Student: The target is an EPS-associated MarR-family transcriptional regulator from Sphaerotilaceae: MDQTPPDDPLDYELLRHLEQKTDSNQRDLAKRLGVSVGKINYCMRAVVDRGWVKVNNFRRADNKLAYAYLLTPSGVHAKMRLARAFLAQKEQEFEALQREIDVLRHEVDNNMNDQRG

The starting binder is this nanobody: DVQLVESGGGLVQPGGSLRLSCAASGFTSSIIVMGWFRQAPGKEREFIGSINVIDGDTFYAVSEKGRFTISRDNSKNTLYLQMNSLRPEDTAVYYCAANDFYSGPDDDYWGQGTLVTVSS

Computed backbone of the complex, before any changes:
């Protein structure tokens, strides 16, 4: 089909959290998302490199550097595309699970009828 | 960890120029913002300016705009502060600072500082 890298669910989750809180600590993000700090660092750099997130520096205090992570318009678009893709994936998983349940249900019903039989 | 070492400080006459350097080492690939601060004797530390190391965008304190320029080398591990039209009021210890993807905005790495003295 195409050669694009597969969508990473972490990209969606990262974009979603940054949309809600622009000054998130990567350590806190790693804790919330259940992944290593190194994984967060890799994903954050990737979304910045793709232009989905930008870092704005600004003065907040005289004794500290200040910056915020902001979603760009392309980042908002990417978040929505990822949301749609993962929804589609979850719907497929649900349908597959439903089919497995149906098979098991029929096996149980048939086996019980045969034993009685 | 990131380590920062400033250099280039010294004695300079009023009206002169000086270029400070900050060499970064260690896990520098995670750095996202670098900047310069200074502290004059008996005064609080003062923000000078910062640079976004990903896109090169700079931000300066209003009071220092036009006299000081922040830049980075293409080698990407050295931050510079070009100071022009120096005044005795610019006498201070100058500090380099960095923040990375692992830390929050409040958790900066700091150098040991380099002294700049502006006097006749």
């Amino acid at each position: 089909m195409d050669q694009t890298p597969p969508d990473d669910p972490l990209d969606y989750e990262l974009l979603r959290h940054l949309e809600q809180k622009t000054d998130s600590n990567q350590r806190d993000l790693a804790k919330r998302l259940g992944v290593s700090v190194g994984k967060i660092n890799y994903c954050m750099r990737a979304v910045v490199d793709r232009g989905w997130v930008k870092v704005n520096n600004f003065r907040r205090a005289d004794n500290k550097l200040a910056y915020a992570y902001l979603l760009t318009p392309s980042g908002v678009h990417a978040k929505m595309r990822l949301a749609r893709a993962f929804l589609a994936q979850k719907e497929q998983e649900f349908e597959a699970l439903q089919r497995e349940i149906d098979v098991l249900r029929h096996e149980v019903d048939n086996n019980m009828n045969d034993q009685r039989g | 960890d990131v380590q920062l070492v400033e250099s280039g400080g010294g004695l300079v006459q009023p009206g002169g120029s000086l270029r400070l350097s900050c060499a970064a080492s260690g896990f520098t690939s995670s750095i996202i913002v670098m900047g310069w601060f200074r502290q004059a004797p008996g005064k609080e530390r003062e923000f000078i300016g910062s640079i976004n190391v990903i896109d090169g965008d700079t931000f300066y304190a209003v009071s220092e705009k036009g006299r000081f320029t922040i830049s980075r080398d293409n080698s990407k591990n050295t931050l510079y502060l070009q100071m022009n039209s120096l005044r005795p009021e610019d006498t201070a210890v100058y500090y380099c600072a960095a923040n990375d993807f692992y830390s929050g905005p409040d958790d900066d790495y700091w150098g040991q500082g380099t002294l700049v003295t502006v006097s006749s």

Tutor: Every structure and outcome here comes from computational prediction of the interface, not from measurement.

Student: Numbering sequentially along each chain, would the binder bind better or worse after I32->Y, N99->T and D108->N?

Tutor: Far better, by prediction, so all three carry forward. In CDR1, Y32 keeps isoleucine's contacts with target Y67 and Y69, reaches target V55 and hydrogen-bonds to Y69, suggesting that a polar aromatic suits this patch. In CDR3, T99 trades a hydrogen bond to target Y67 for contact with L65, while N108 still touches target K64 and bonds to L65's backbone. No mutation can take the credit alone.

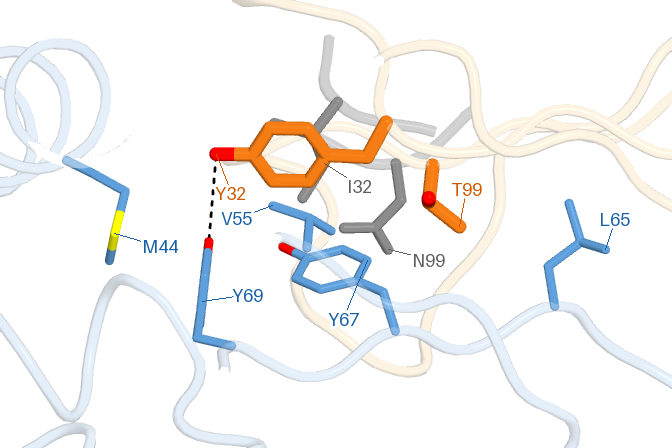
I32->Y and N99->T near target V55, L65, Y67 and Y69, with old side chains gray, new ones orange and target residues blue. Each close-up shows one of several predicted models, with close polar atoms joined by dashes; a bond that most other predictions lack is treated as absent in the text.

Student: Should I expect V33->M, F101->K and N108->D to boost binding?

Tutor: No, expect a steep decline, with no reliable binding pose. Binder V33 rests against target N57 and L65, and F101 against target Q26, I40, N41 and M44. Lysine may be a poor substitute for a ring on that partly nonpolar surface, though the longer methionine or restored aspartate could also contribute.

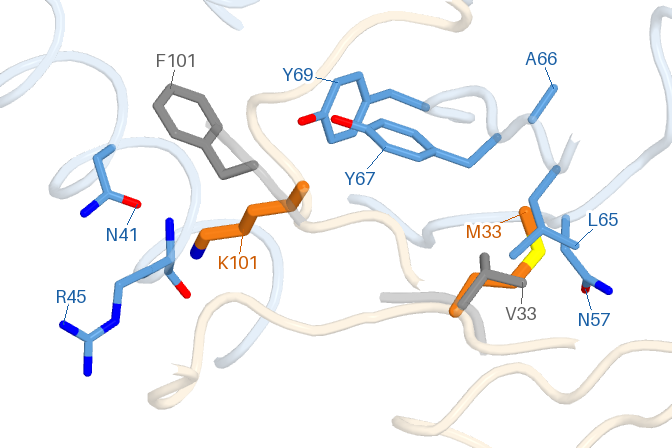
F101->K and V33->M, overlaid on the earlier pose, near target N41, R45, N57 and L65.

Student: Does N52->Q compromise recognition of the target?

Tutor: Yes, predicted recognition is badly compromised, and the candidate cannot be placed with confidence. In CDR2, N52 hydrogen-bonds to the backbone of target V55. Glutamine carries the same amide one carbon farther out, so reach probably matters here.

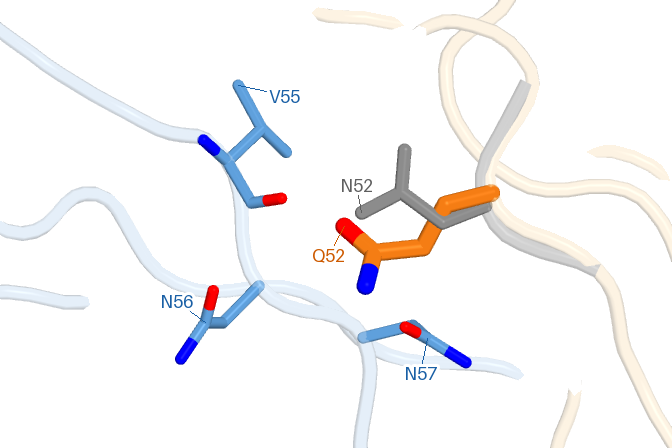
N52->Q, overlaid on the earlier pose, near target V55, N56 and N57.

Student: Is this a worse binder after Y32->I, T99->N and Y102->G than the running best is?

Tutor: Yes, it is predicted to bind far worse, and its position is uncertain. Two mutations restore starting residues beside target Y67. The third strips CDR3 of a ring that lies against target V37 and N41. Losing two aromatic side chains plausibly leaves too little contact surface.

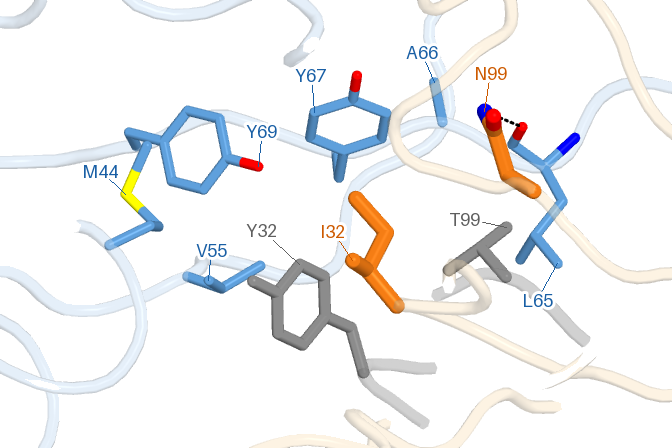
Y32->I and T99->N near target V55, L65, Y67 and Y69.

Student: Would it bind better or worse after T99->R, D100->G and Y102->G?

Tutor: Much worse, apparently, as no dependable pose is predicted. Arginine may be too large where binder T99 nestles against target L65 and Y67, and binder Y102 again loses its ring. Binder D100 bonds to target Y67 through its backbone, which glycine could in principle still do.

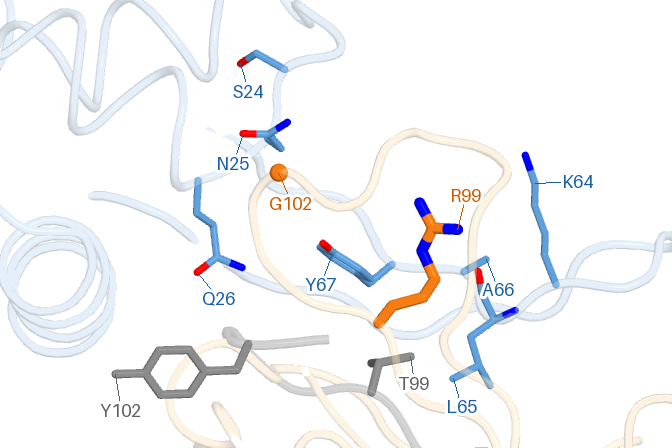
T99->R and Y102->G near target Q26, L65 and Y67.

Student: Should I expect D100->G alone to boost binding?

Tutor: Yes, a boost is predicted, and G100 joins the running best. The backbone bond to target Y67 survives, while binder F101 loses contact with target M44, so the contacts don't explain the gain. Perhaps the loop benefits from shedding a charge or from glycine's wider range of backbone angles.

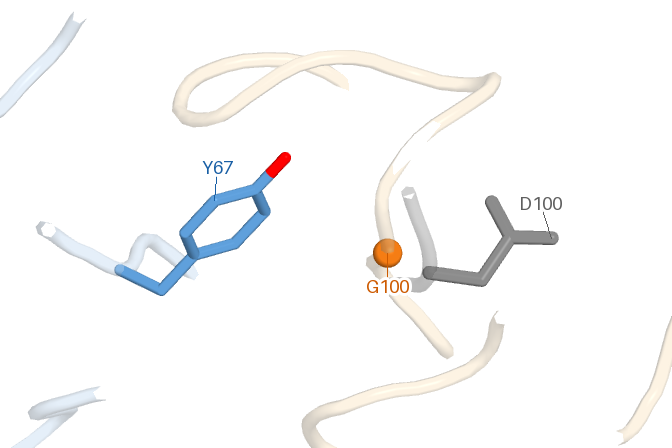
D100->G beside target Y67.

Student: Do Y32->D, G100->D and F101->R compromise recognition?

Tutor: Yes, severely in the prediction, which offers no trustworthy pose. Besides undoing the glycine, this candidate puts charges where binder Y32 meets target V55, Y67 and Y69 and where binder F101 meets target V37 and I40. Burying charges against such surfaces is probably costly.

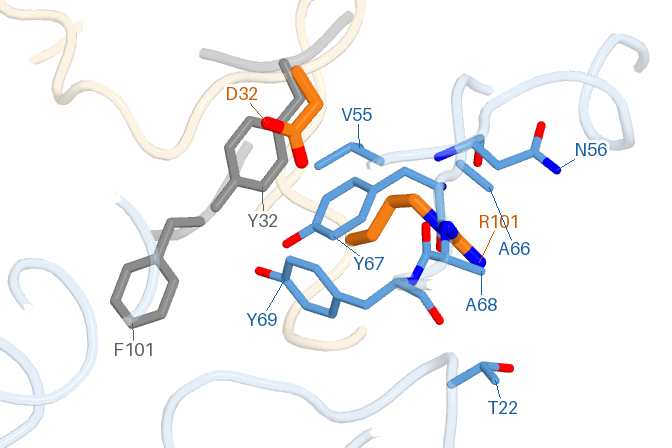
F101->R and Y32->D, overlaid on the earlier pose, near target V55, Y67 and Y69.

Student: Is the binder worse than the running best after Y32->I, I54->V and T99->L?

Tutor: Yes, its modelled binding is far worse. Binder I32 keeps target Y67 but loses V55 and Y69, hydrogen bond included. In CDR2, V54 touches target V48 instead of V55, while binder L99 keeps threonine's partners. Binder F101 also slides from target V37 and I40 toward M44 and R45. The missing tyrosine is a plausible cause, but it isn't isolated.

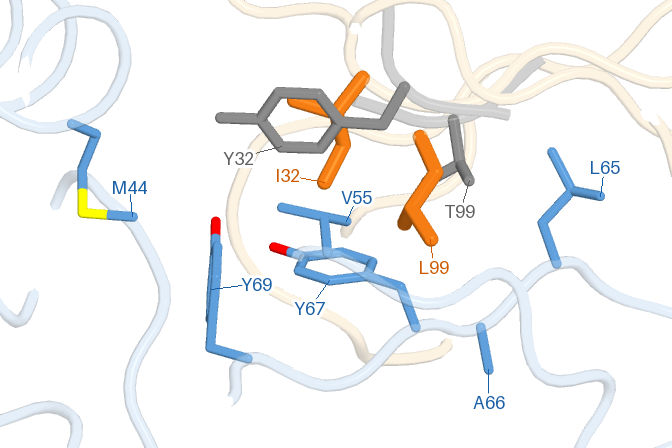
Y32->I and T99->L near target V55, L65, Y67 and Y69.

Student: Would binding be better or worse after N52->H, S103->H and N108->I?

Tutor: Far worse, by prediction, and the pose shifts. Binder H52 takes over target V55, Y67 and Y69, while binder Y32 moves to target N41. CDR3 position 103, which only grazed target Q26, now meets N63. Binder I108 has no amide to bond with target L65's backbone and makes no lasting contact. New contacts need not make up for those they displace.

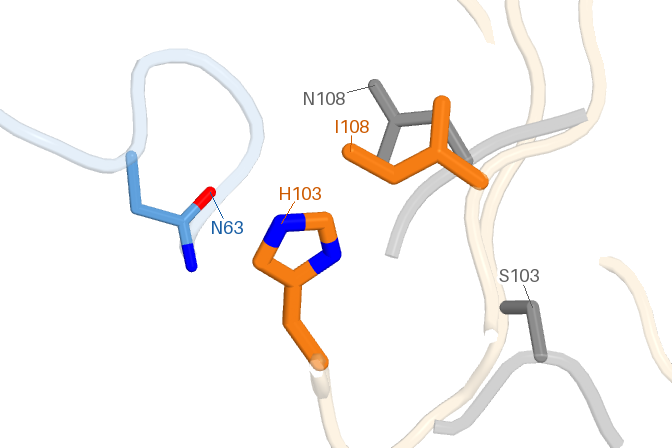
S103->H and N108->I, with the old binder overlaid on the new pose and target N63 drawn.

Student: Should I expect a boost from G100->Y, P105->S and N108->P?

Tutor: No, expect a sharp decline and no well-defined pose. In CDR3, P105 fits against target D23, S24, N25 and Y67, and shares a backbone hydrogen bond with Y67. Serine may loosen that fit, proline at binder 108 removes the amide beside target L65, and tyrosine at binder 100 could crowd the loop.

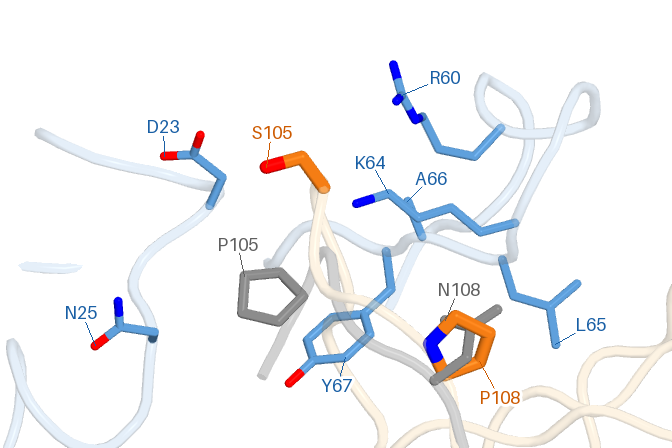
P105->S and N108->P, overlaid on the earlier pose, near target D23, N25, K64, L65 and Y67.

Student: Do V33->I, F101->Y and P105->V compromise recognition?

Tutor: Yes, predicted recognition suffers greatly. Binder I33 adds contact with target Y67, but binder Y101 loses target I40, and V105 abandons proline's site, merely brushing target K64, L65 and A66. Hydrogen bonds from binder Y32 to target Y69 and binder Y102 to target Q26 also disappear. Proline may be holding CDR3 in shape.

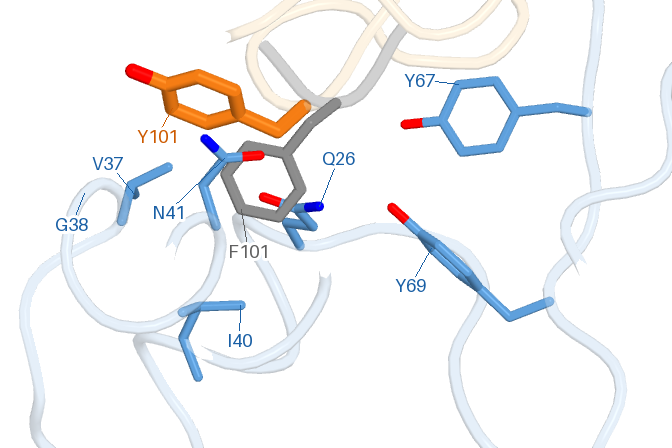
F101->Y near target Q26, V37, I40 and N41.

Student: Is the binder worse than the running best after V33->I, F59->Y and D106->W?

Tutor: No, it is predicted to bind better, and all three carry forward. In CDR3, D106 puts a negative charge near target D23, itself negative. W106 instead hydrogen-bonds to D23 and lies against target D23, F58, R60 and A66, keeping its backbone bond to K64. Binder I33 adds target Y67, and Y59 in CDR2 gains target R59. Replacing repulsion with broad contact is an appealing explanation, though tryptophan's share isn't isolated.

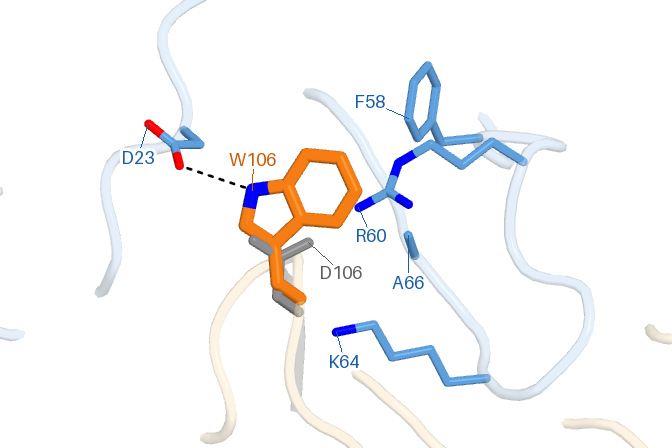
D106->W near target D23, F58, R60, K64 and A66.

Student: Would it bind better or worse after I54->L, G104->S and P105->D?

Tutor: Much worse, the prediction suggests. Binder L54 keeps target V55 but loses V48, and binder S104 makes no stable contact. Binder D105 gives up proline's contacts and the backbone bond with target Y67, only skimming K64. As with valine there, binder residues 101 and 102 lose contacts too, which fits a structural role for proline.

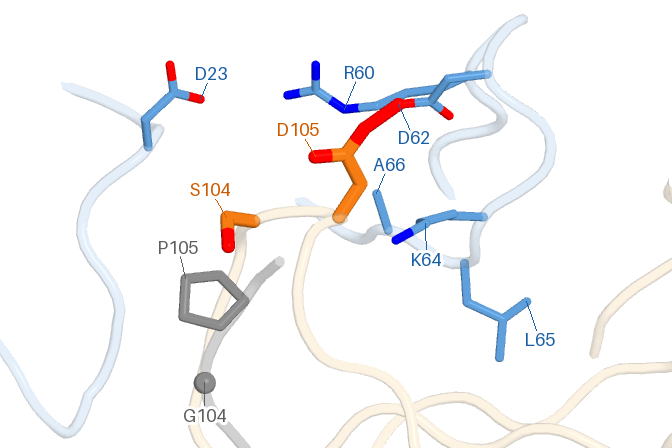
P105->D and G104->S, with the old binder overlaid on the new pose, near target D23, R60 and K64.

Student: Should I expect Y102->F, P105->V and N108->D to boost binding?

Tutor: No, expect a large decline, without a credible pose. Phenylalanine lacks the hydroxyl that probably bonds binder Y102 to target N41, and aspartate restores a charge beside target K64 and L65. With the proline also gone, neither of those subtler mutations can be judged separately.

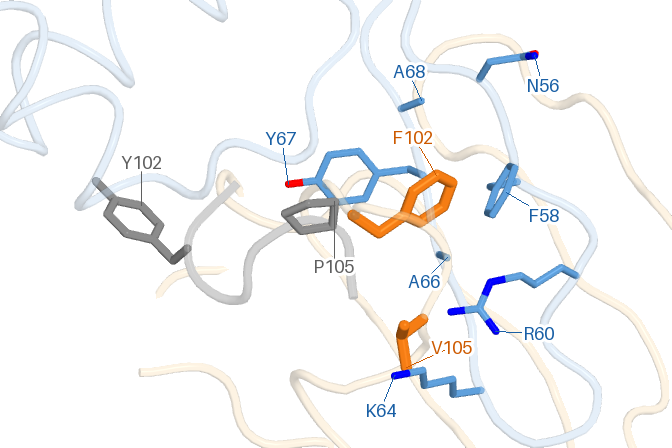
P105->V and Y102->F, overlaid on the earlier pose, near target F58, R60, A66 and Y67.

Student: Do G35->I, S50->D and Y59->F compromise recognition?

Tutor: Yes, modelled recognition falls steeply, and the placement is unreliable. In CDR1, G35 lightly touches target L65, so isoleucine may not fit. In CDR2, S50 hydrogen-bonds to target N57, an arrangement that a charged aspartate could upset. Binder Y59, beside target R59, loses only its hydroxyl.

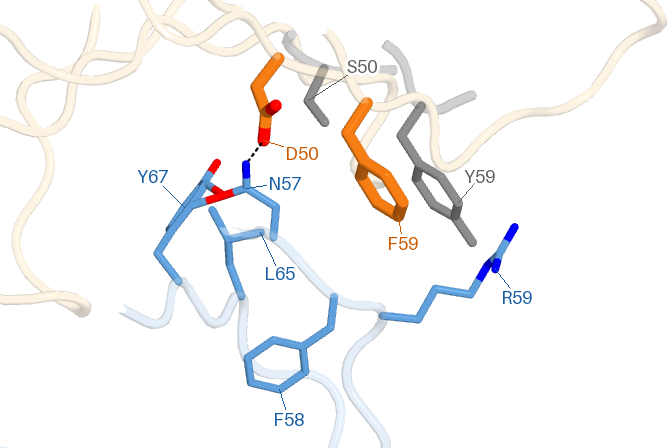
S50->D and Y59->F near target N57, F58 and R59.

Student: Is the binder worse than the running best after Y59->F alone?

Tutor: No, it is expected to bind about the same, and the running best keeps Y59. Phenylalanine leaves target R59 and just grazes N57, so the hydroxyl and that contact seem dispensable. This points to G35->I, S50->D or both as the previous candidate's problem.

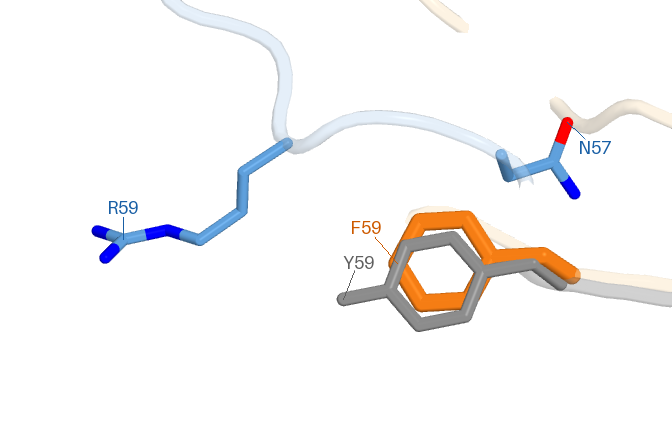
Y59->F near target N57 and R59.

Student: Would it bind better or worse after G100->D?

Tutor: Far worse, apparently, with no convincing pose predicted. Binder G100 bonds to target Y67 through its backbone. Earlier designs make that bond with aspartate too, so the contacts don't explain so large a drop. The loop may now depend more on glycine's small size or flexibility.

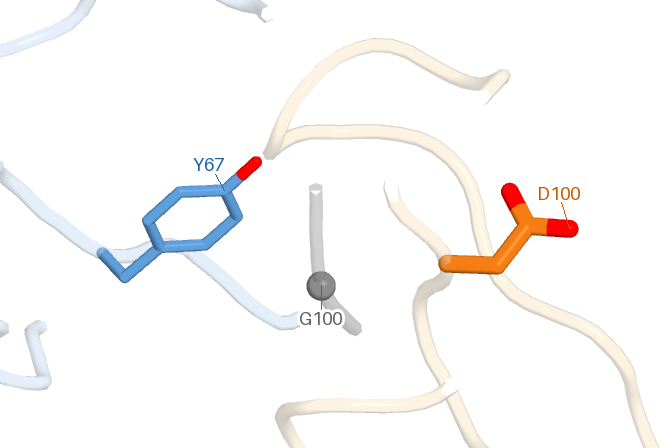
G100->D beside target Y67.

Student: Should I expect Y32->I, Y59->F and W106->D to boost binding?

Tutor: No, expect a major decline. Binder I32 loses target Y69, while binder F59 still touches target R59. Binder D106 forms a salt bridge with target K64 but gives up D23, F58, R60 and A66. Since Y59->F alone changes little, the rings lost at 32 and 106 are the likelier causes.

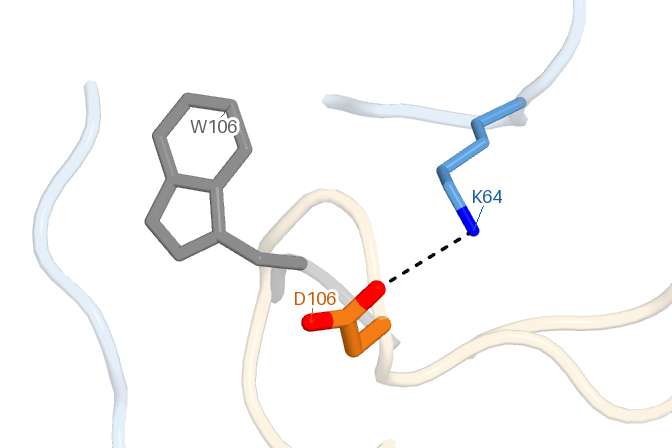
W106->D, with the old binder overlaid on the new pose, beside target K64.

Student: Does G104->E compromise recognition?

Tutor: Yes, predicted recognition is heavily compromised, leaving no clear pose. Binder G104 only brushes target N25, Q26 and Y67, but it directly precedes binder P105. Glutamate may lack room there or distort the turn, so even a residue with little contact can matter.

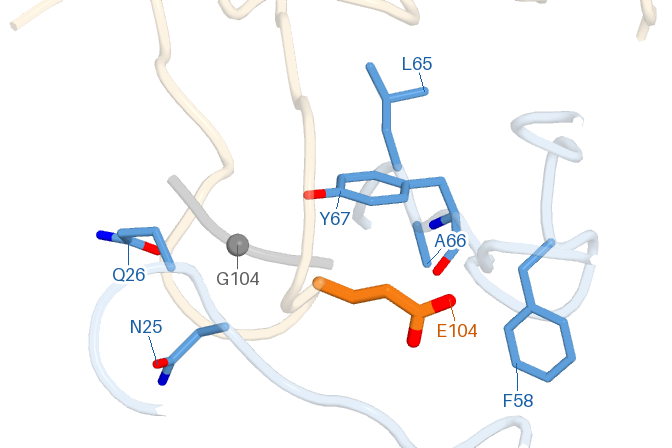
G104->E, overlaid on the earlier pose, near target N25, Q26 and Y67.

Student: Which design comes out best overall?

Tutor: The one carrying I32->Y, V33->I, F59->Y, N99->T, D100->G, D106->W and D108->N. It is predicted to bind far better than the start, with moderate confidence in its interface: DVQLVESGGGLVQPGGSLRLSCAASGFTSSIYIMGWFRQAPGKEREFIGSINVIDGDTYYAVSEKGRFTISRDNSKNTLYLQMNSLRPEDTAVYYCAATGFYSGPWDNYWGQGTLVTVSS

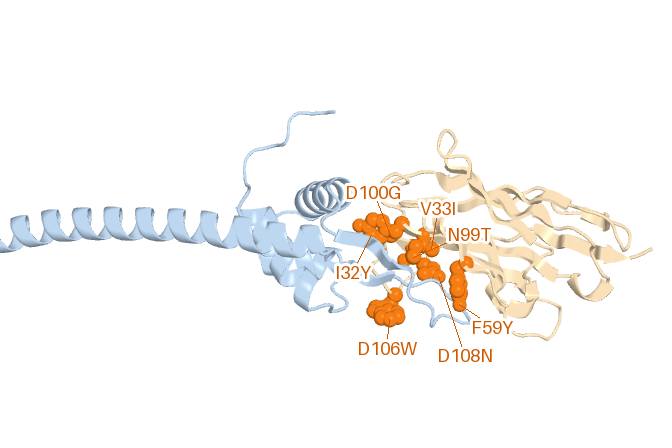
The whole final complex, with the target pale blue, the binder pale orange and side chains that differ from the start as orange spheres.

Student: What does this target want from a binder?

Tutor: The predictions favor close coverage of target L65, Y67 and Y69, supplied by binder Y32, I33, T99 and P105. They also favor aromatic rings at binder 101 and 102, against the target helix bearing V37 and N41, and tryptophan at binder 106, among target D23, F58 and R60. Short, neutral polar side chains provide hydrogen bonds: binder S50 to target N57, and binder N52 and N108 to the backbones of target V55 and L65.

Single mutations give the clearest support to asparagine at binder 52 and glycines at 100 and 104, while 59 accepts tyrosine or phenylalanine. The other preferences are inferred from combined mutations. On that basis, the predictions favor avoiding charged or smaller replacements for the interface rings, an acid next to target D23, and any loss of the proline and glycines that appear to shape CDR3.